How does an antibody grip a surface where greasy side chains sit among charged ones? Leucine and isoleucine are most comfortable away from water, while lysine and glutamate are costly to bury without a partner. The site considered here, a mostly helical patch on small ribosomal subunit protein bS16 from Candidatus Gottesmanbacteria, presents both kinds at once.

The target sequence: MSAKIKLHRLGRKKREFFRIVVADEATAVGGKVVANLGYYDPLTKPPKIEINKEELKKWLSHGVQPTDAVRKLLKI

The binder is an antibody Fv, made of heavy chain (HC) and light chain (LC) variable domains, and it starts as: VH: QVQLQQSGPRLVRPSQTLSLTCAISGDSINSDYALWSWIRQSPSRGLEWLGRTLDPEKGINEYAVSVKSRITVNPDTSRNQFTLQLNSVTPEDTALYYCARYSFPNFVFTASYWGQGTLVTVSS VL: QSALTQPASVSGSPGQSITISCTGTSSEIGGGNFVTWYQQHPDKAPKVLLYYVSNRLSGVSSRFSGSKSGNTASLTISGLQAEDQADYHCSSLTSNKEYVFGGGTKLTVL

This is the structural model for those sequences.
Amino acid sequence: MSAKIKLHRLGRKKREFFRIVVADEATAVGGKVVANLGYYDPLTKPPKIEINKEELKKWLSHGVQPTDAVRKLLKI
Amino acid sequence: QVQLQQSGPRLVRPSQTLSLTCAISGDSINSDYALWSWIRQSPSRGLEWLGRTLDPEKGINEYAVSVKSRITVNPDTSRNQFTLQLNSVTPEDTALYYCARYSFPNFVFTASYWGQGTLVTVSS
Amino acid sequence: QSALTQPASVSGSPGQSITISCTGTSSEIGGGNFVTWYQQHPDKAPKVLLYYVSNRLSGVSSRFSGSKSGNTASLTISGLQAEDQADYHCSSLTSNKEYVFGGGTKLTVL
Repeated sequence: MSAKIKLHRLGRKKREFFRIVVADEATAVGGKVVANLGYYDPLTKPPKIEINKEELKKWLSHGVQPTDAVRKLLKI
Repeated sequence: QVQLQQSGPRLVRPSQTLSLTCAISGDSINSDYALWSWIRQSPSRGLEWLGRTLDPEKGINEYAVSVKSRITVNPDTSRNQFTLQLNSVTPEDTALYYCARYSFPNFVFTASYWGQGTLVTVSS
Repeated sequence: QSALTQPASVSGSPGQSITISCTGTSSEIGGGNFVTWYQQHPDKAPKVLLYYVSNRLSGVSSRFSGSKSGNTASLTISGLQAEDQADYHCSSLTSNKEYVFGGGTKLTVL
């Protein structure tokens, strides 16, 4: 199984909110995650992204890759 | 532009500690996007990754299994430099030692900046 | 002994294409895509050519290309030029979170 840095959508209709997590590629939203890296709130102005950069660096250095959605979001 | 400048003795006696310093300019040792590493090169083994800083401020490092019992990498955030200490050296530790910055274009780390290299000879 | 196996030497004439192989285990190459290729001219430090198997670093000629099949990664240099004469090293991130290198390949341009 390979882990990914991915978005887990939370919230309800009209109030979307996302966690940025490390989880197995096959894990469904709401399933068990390996780590929580932060969040993305698209509804703030400007949209708010909080991420633990030290943990992000660790997981990347260990070969965990982001999904395309996370790549676009973080623009590193 | 990032530059890495190495210093340290070039001759070390067997059983002693090899110690090298890498000074960083053009970047911070605390960069969120860098891993500061040591690599050595010898004719018999080629390039060998020795270790890296993972978190310089917390002193968290990762080392190659082959040297893990003998190696320490010491960040010095106040001087923007990091050191290699390799204990109990033998002639097999004779090599050209490099410090390097692993940087991550597109979320993948590569050794993109290298020091000038220091040939360390272990001999009595 | 290096963790990854490369041929010790390869040669080619100007204008030809050559391929350098890099073979490891599934924990070294086959299970991931973290293969990096370095070029090293005499008395100089290595420099990155390709990363993530096939991505060229900015400024690297399109004559350099990379691929992976199973446990073997390959660097292909097309249109050989005299300045391509150098040592070439593959590297990979293993499942144990270490970087390993091949033994290196000396390319001679005839």

Every structure and binding outcome here comes from computation, and none is measured. Residues are numbered sequentially along each chain, without an antibody numbering scheme. Each design is built on and compared with the baseline, meaning the best design so far.

The first design pairs HC L54F with HC F109N and is predicted to associate with the target far less readily than the starting baseline. HC Leu54, in CDR-H2, normally rests against target Lys58, while HC Phe109, in CDR-H3, covers target Lys57, Leu60 and Ser61. The variant has no reliable bound arrangement. Crowding at 54 and lost nonpolar surface at 109 are both plausible causes, but they cannot be separated.

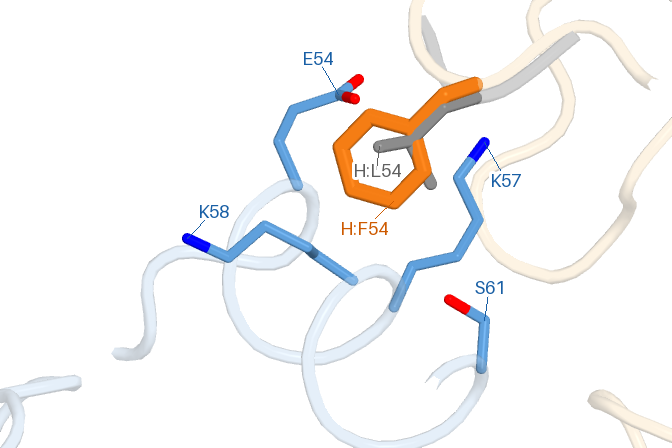
HC L54F laid onto the baseline pose near target Glu54, Lys57, Lys58 and Ser61, with the old side chain gray, the new one orange and target residues blue. In every panel, a dashed line is a polar contact in that particular model; some don't hold up in repeat predictions, and the text doesn't count them.

In the calculations, HC F104W is predicted to weaken binding greatly. HC Phe104, in CDR-H3, lies against target Leu60 and Ile76, and with tryptophan there the complex cannot be placed with confidence. Both side chains suit a greasy surface chemically, so the larger ring system may simply lack room.

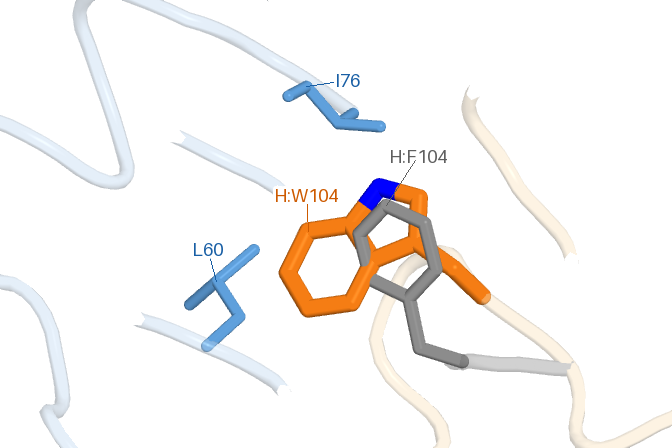
HC F104W laid onto the baseline pose beside target Leu60 and Ile76.

For the design with HC F109G and LC K97N, predicted affinity falls steeply. Glycine removes the ring that covers target Lys57, Leu60 and Ser61, and may also loosen the loop. Asparagine shortens the CDR-L3 side chain that leans on target His62. No dependable pose emerges, and either swap could be responsible.

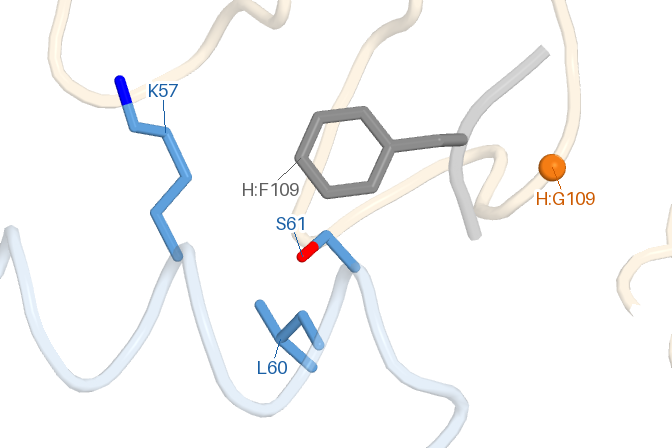
HC F109G overlaid on the baseline pose with target Lys57, Leu60 and Ser61.

With HC F104S in place, modelled binding is stronger than for the baseline. Where phenylalanine presses on target Leu60 and Ile76, serine only grazes Ile76. Losing contact does not by itself explain a gain, but together with the tryptophan result it suggests that an aromatic ring fits awkwardly here. HC F104S is carried forward into the new baseline.

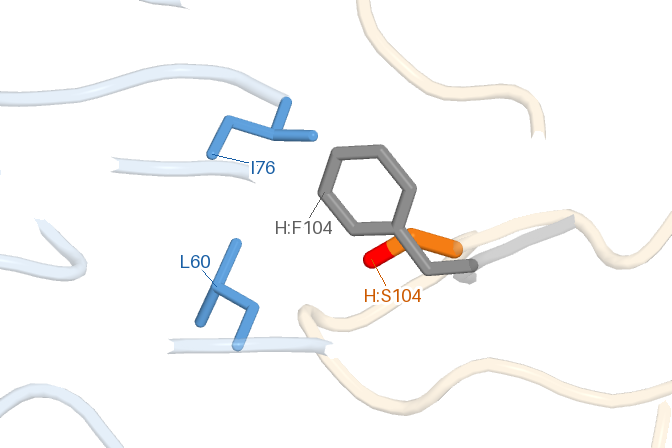
HC F104S next to target Leu60 and Ile76.

Following HC Y33I, the target is expected to be bound less well. In this baseline HC Tyr33, in CDR-H1, reaches target Leu56 and Ile76, whereas isoleucine keeps no consistent contact. There are gains elsewhere: a backbone hydrogen bond from HC Ser31 to target Lys57, HC Leu35 against target Ser61, and a salt bridge from HC Lys58 to target Glu54. They do not make up the difference, which suggests that tyrosine's reach matters.

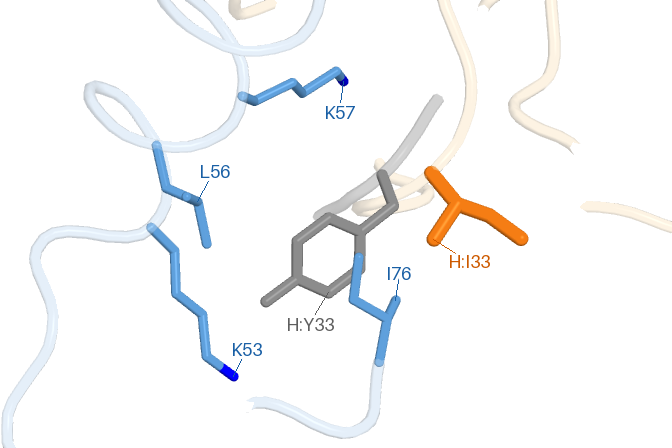
HC Y33I among target Lys53, Leu56, Lys57 and Ile76.

Swap in HC Y33A and HC L35R, and the antibody ends up a far weaker predicted binder. Alanine gives up the ring that meets target Leu56 and Ile76. Arginine puts a positive charge where leucine lies along target Lys57, itself positive. Either could hurt, though the variant yields no trustworthy complex in which to check.

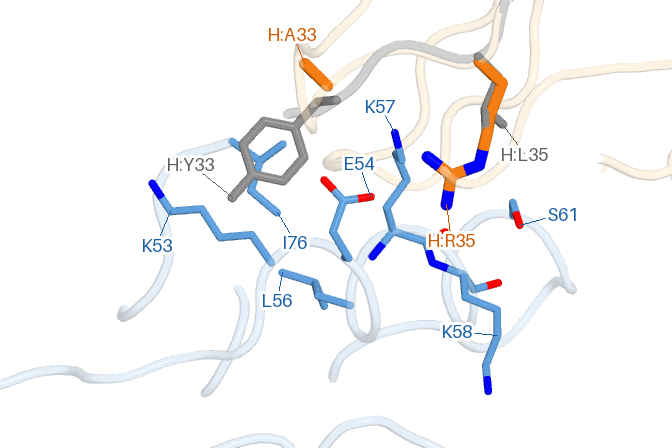
HC L35R and HC Y33A laid onto the baseline pose, with target residues including Leu56, Lys57, Ser61 and Ile76.

The LC L93Y design is predicted to associate much less readily than the baseline. LC Leu93, in CDR-L3, sits against target His62, and with tyrosine the bound position becomes uncertain. Tyrosine can stack on histidine when space allows, so one inference is that this corner is too tight for a long, rigid ring.

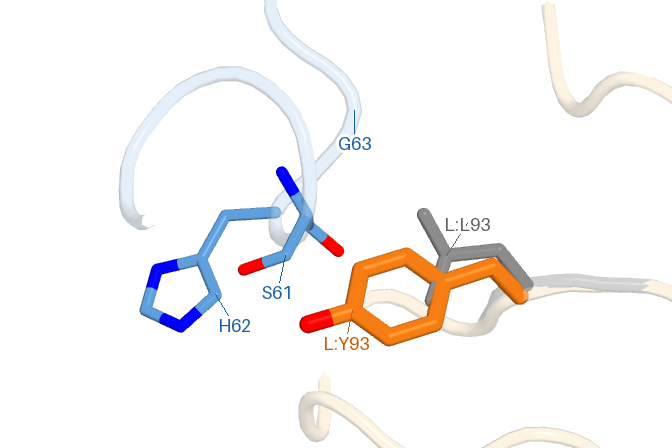
LC L93Y overlaid on the baseline pose near target Ser61, His62 and Gly63.

LC K97D is computed to weaken binding sharply. Both lysine and aspartate touch target His62, so the contacts alone do not explain the drop. Charge may play a part: HC Glu62 also engages that histidine, and another carboxylate nearby could be unfavorable.

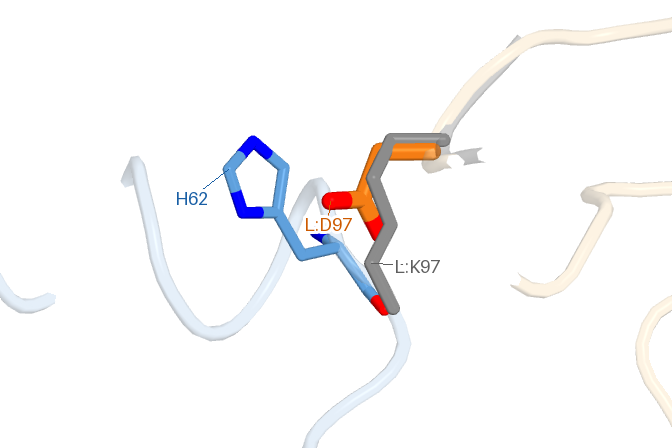
LC K97D beside target His62.

For HC L54E, predicted affinity falls a long way. In the baseline, HC Leu54 rests on target Lys58 and makes a backbone hydrogen bond to target Lys57. Glutamate looks like a natural partner for lysines, yet the variant settles into no convincing pose. A lysine has a long hydrocarbon stem beneath its charge, and covering that stem may be worth more here than pairing with its tip.

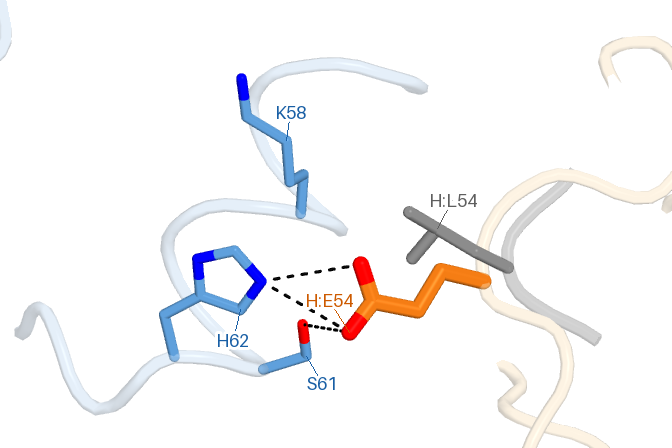
HC L54E with target Lys58, Ser61 and His62.

With HC D55L and HC T110V in place, predicted binding is stronger. HC Asp55 holds a negative charge close to target Glu54, and leucine replaces that repulsion with a packing contact. HC Lys58 now lies against the same glutamate and forms a salt bridge with it, while HC Ser31 gains a backbone hydrogen bond to target Lys57. HC position 110 has no lasting target contact before or after. Relief of the charge clash is the likelier explanation, but neither swap is tested alone. Both join the baseline.

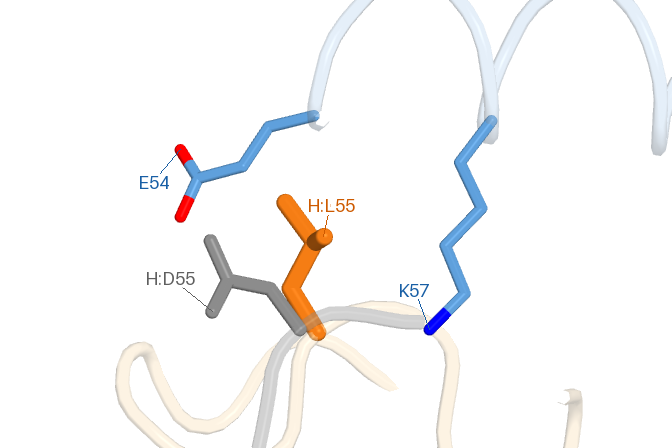
HC D55L near target Glu54 and Lys57.

Following HC N106D and HC F107L, the target is expected to be held less tightly. HC Phe107, in CDR-H3, nestles among target Leu60, Pro66, Arg71, Leu74 and Ile76, and of these leucine retains only Leu60 and Ile76. The backbone hydrogen bonds from HC 106 to target Arg71 and from HC 107 to target Gln65 survive. Elsewhere, HC Tyr33 picks up target Leu60, but HC Asp32 loses its packing against target Lys53, as does LC Tyr52 against target Gln65. An underfilled pocket is a reasonable guess, although the new charge at 106 may contribute.

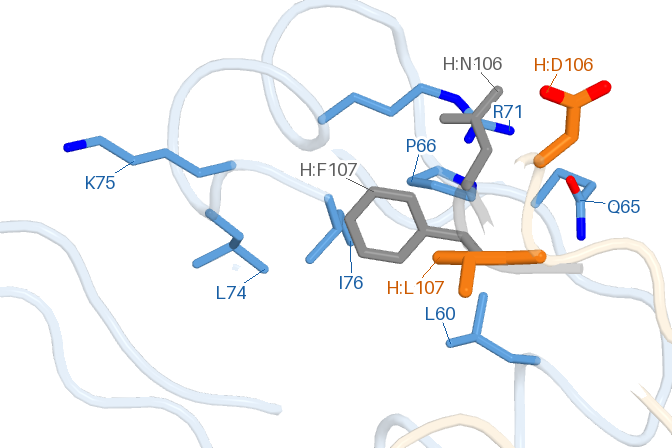
HC F107L and HC N106D with target residues including Leu60, Gln65, Pro66, Arg71, Leu74 and Ile76.

Swap in HC S31L and HC F107Y, and the result is a weaker predicted binder. Tyrosine keeps most of the phenylalanine's contacts and adds hydrogen bonds to target Arg71 and the backbone of target Ile76, but lets go of target Leu74. HC Leu31 only brushes target Lys57, whose hydrogen bond passes to the backbone of HC Asp32. That aspartate stops packing against target Lys53, and HC Asn106 loses its bond to target Arg71. Whichever swap is responsible, new hydrogen bonds do not guarantee a net gain.

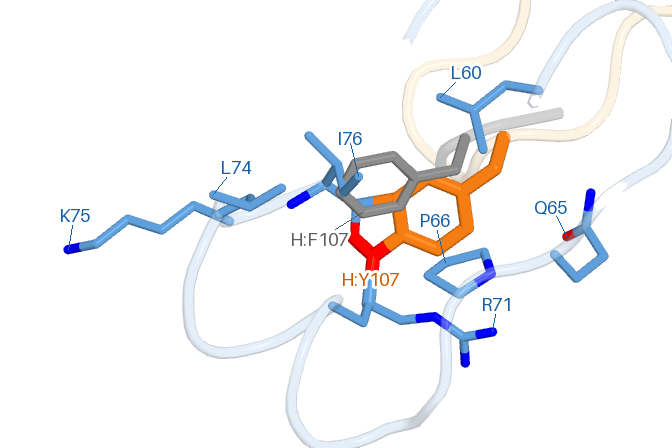
HC F107Y among target Leu60, Gln65, Pro66, Arg71, Leu74, Lys75 and Ile76.

The HC N106V design is predicted to associate far less readily than the baseline. Asparagine's backbone hydrogen bond to target Arg71 disappears, and valine finds no stable contact. HC Phe107 also slips off target Leu74, and HC Asp32 off target Lys53. A side chain can influence a backbone bond: valine branches close to the main chain and tolerates fewer conformations than asparagine, so it may reshape the loop. The asparagine-like aspartate tried earlier keeps the bond, which fits this reading.

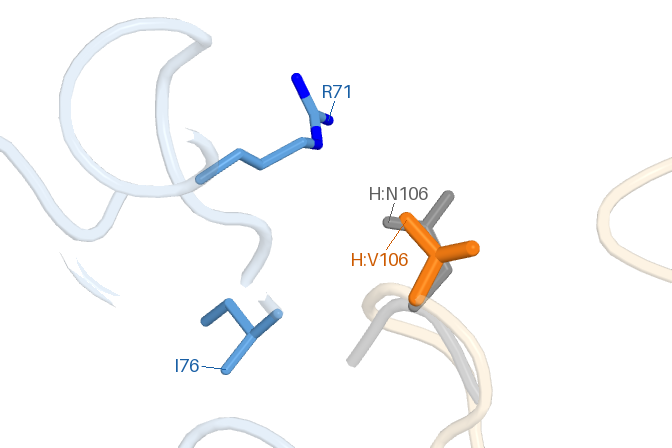
HC N106V beside target Arg71 and Ile76.

In the calculations, HC S104L is predicted to strengthen binding. Serine hardly reaches target Ile76, whereas leucine settles against target Leu60. Across successive baselines, tryptophan fares worse than phenylalanine, serine better, and leucine better than serine. The position seems to reward nonpolar contact as long as it comes without the bulk of a rigid ring. HC Leu104 becomes part of the baseline.

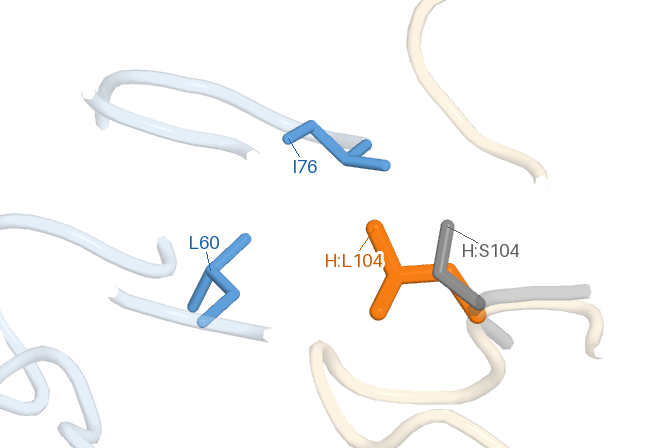
HC S104L next to target Leu60 and Ile76.

For HC F107R, modelled affinity drops sharply. Arginine keeps the backbone hydrogen bond to target Gln65 but none of the ring's packing. HC Leu104 loses target Leu60 and HC Asn106 loses target Arg71, although HC Tyr33 gains target Leu56. A positive charge is probably a poor match for a greasy pocket bordered by the target's own arginine.

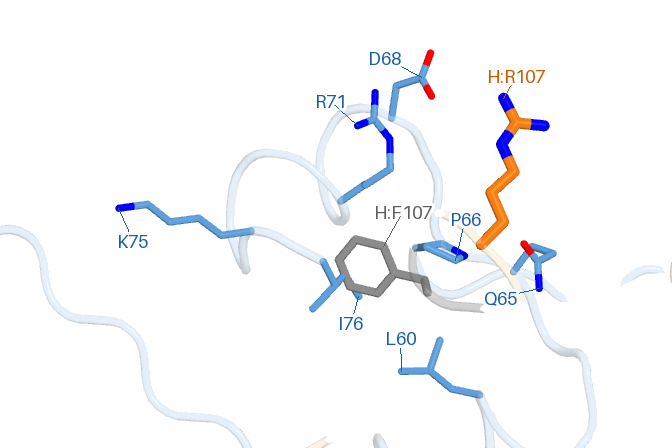
HC F107R with target residues including Leu60, Gln65, Pro66, Asp68, Arg71 and Ile76.

With HC F107I in place, predicted binding is much weaker than for the baseline. Isoleucine touches only target Gln65 and Pro66, and the backbone hydrogen bond to Gln65 is gone. The losses spread to the packing of HC Leu35 on target Lys57, the packing of HC Glu62 on target His62, and the bond from HC Asn106 to target Arg71. Being hydrophobic appears insufficient without the length and flat shape of the ring.

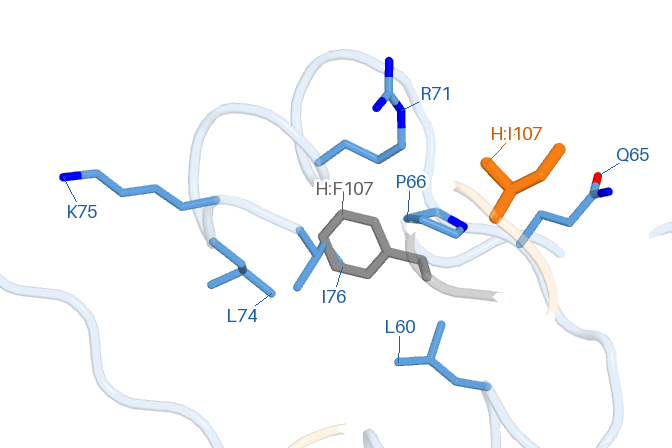
HC F107I with target residues including Leu60, Gln65, Pro66, Arg71, Leu74 and Ile76.

Following HC S103R and HC F107Y, the target is expected to be bound far less well. Neither residue at HC 103 holds a steady target contact, and tyrosine now meets only target Gln65 and Pro66. HC Tyr33 gains target Leu56 and Leu60, but HC Ser31 loses its bond to target Lys57, and HC Asp32 and HC Leu104 no longer pack against target Lys53 and Leu60, respectively. Tyrosine fills the pocket more fully in its earlier design, so the neighboring changes at 103 and 104 may affect how it sits.

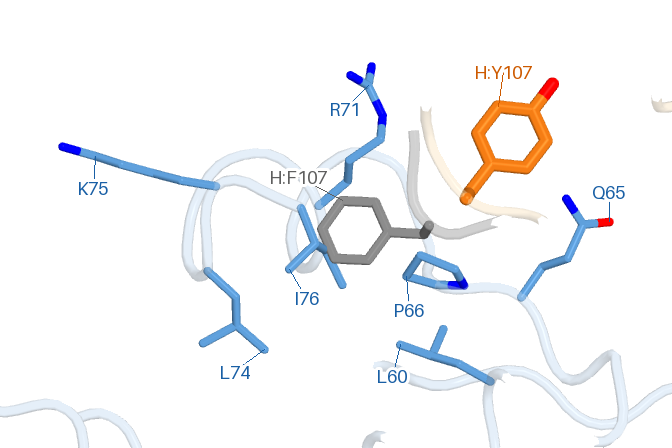
HC F107Y shown with target Leu60, Gln65, Pro66, Arg71, Leu74, Lys75 and Ile76.

The best design overall differs from the start by HC D55L, HC F104L (by way of serine) and HC T110V, with the LC unchanged. It is predicted to bind far better than the start, and its interface is modelled with confidence.

Its sequence: VH: QVQLQQSGPRLVRPSQTLSLTCAISGDSINSDYALWSWIRQSPSRGLEWLGRTLLPEKGINEYAVSVKSRITVNPDTSRNQFTLQLNSVTPEDTALYYCARYSLPNFVFVASYWGQGTLVTVSS VL: QSALTQPASVSGSPGQSITISCTGTSSEIGGGNFVTWYQQHPDKAPKVLLYYVSNRLSGVSSRFSGSKSGNTASLTISGLQAEDQADYHCSSLTSNKEYVFGGGTKLTVL

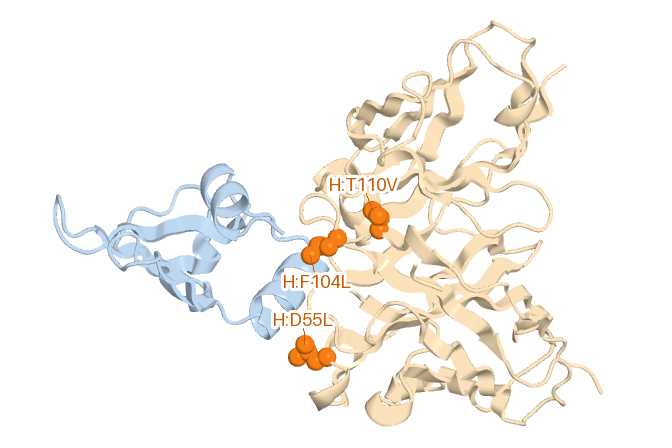
The whole final complex, with the target pale blue, the binder pale orange and the side chains that differ from the start as orange spheres.

So what does this target want from a binder? On the greasy patch around target Leu60 and Ile76, the predictions favor phenylalanine at HC 107, a medium-sized aliphatic side chain such as leucine at HC 104, and the reach of tyrosine at HC 33. They favor asparagine at HC 106, with its backbone bonded to target Arg71. HC Phe109 also looks worth keeping, though it is only ever changed alongside another swap.

Around the polar residues, the predictions favor leucines at HC 35, 54 and 55 lying along target Lys57, Lys58 and Glu54, with the evidence at 35 and 55 coming from paired swaps. Salt bridges come from HC Asp32 to target Lys53 and from HC Lys58 to target Glu54, while LC Leu93, LC Lys97 and HC Glu62 surround target His62. The predictions argue against aromatic bulk at HC 104 or LC 93, valine at HC 106, arginine or isoleucine at HC 107, and negative charge at HC 54, LC 97 and probably HC 55.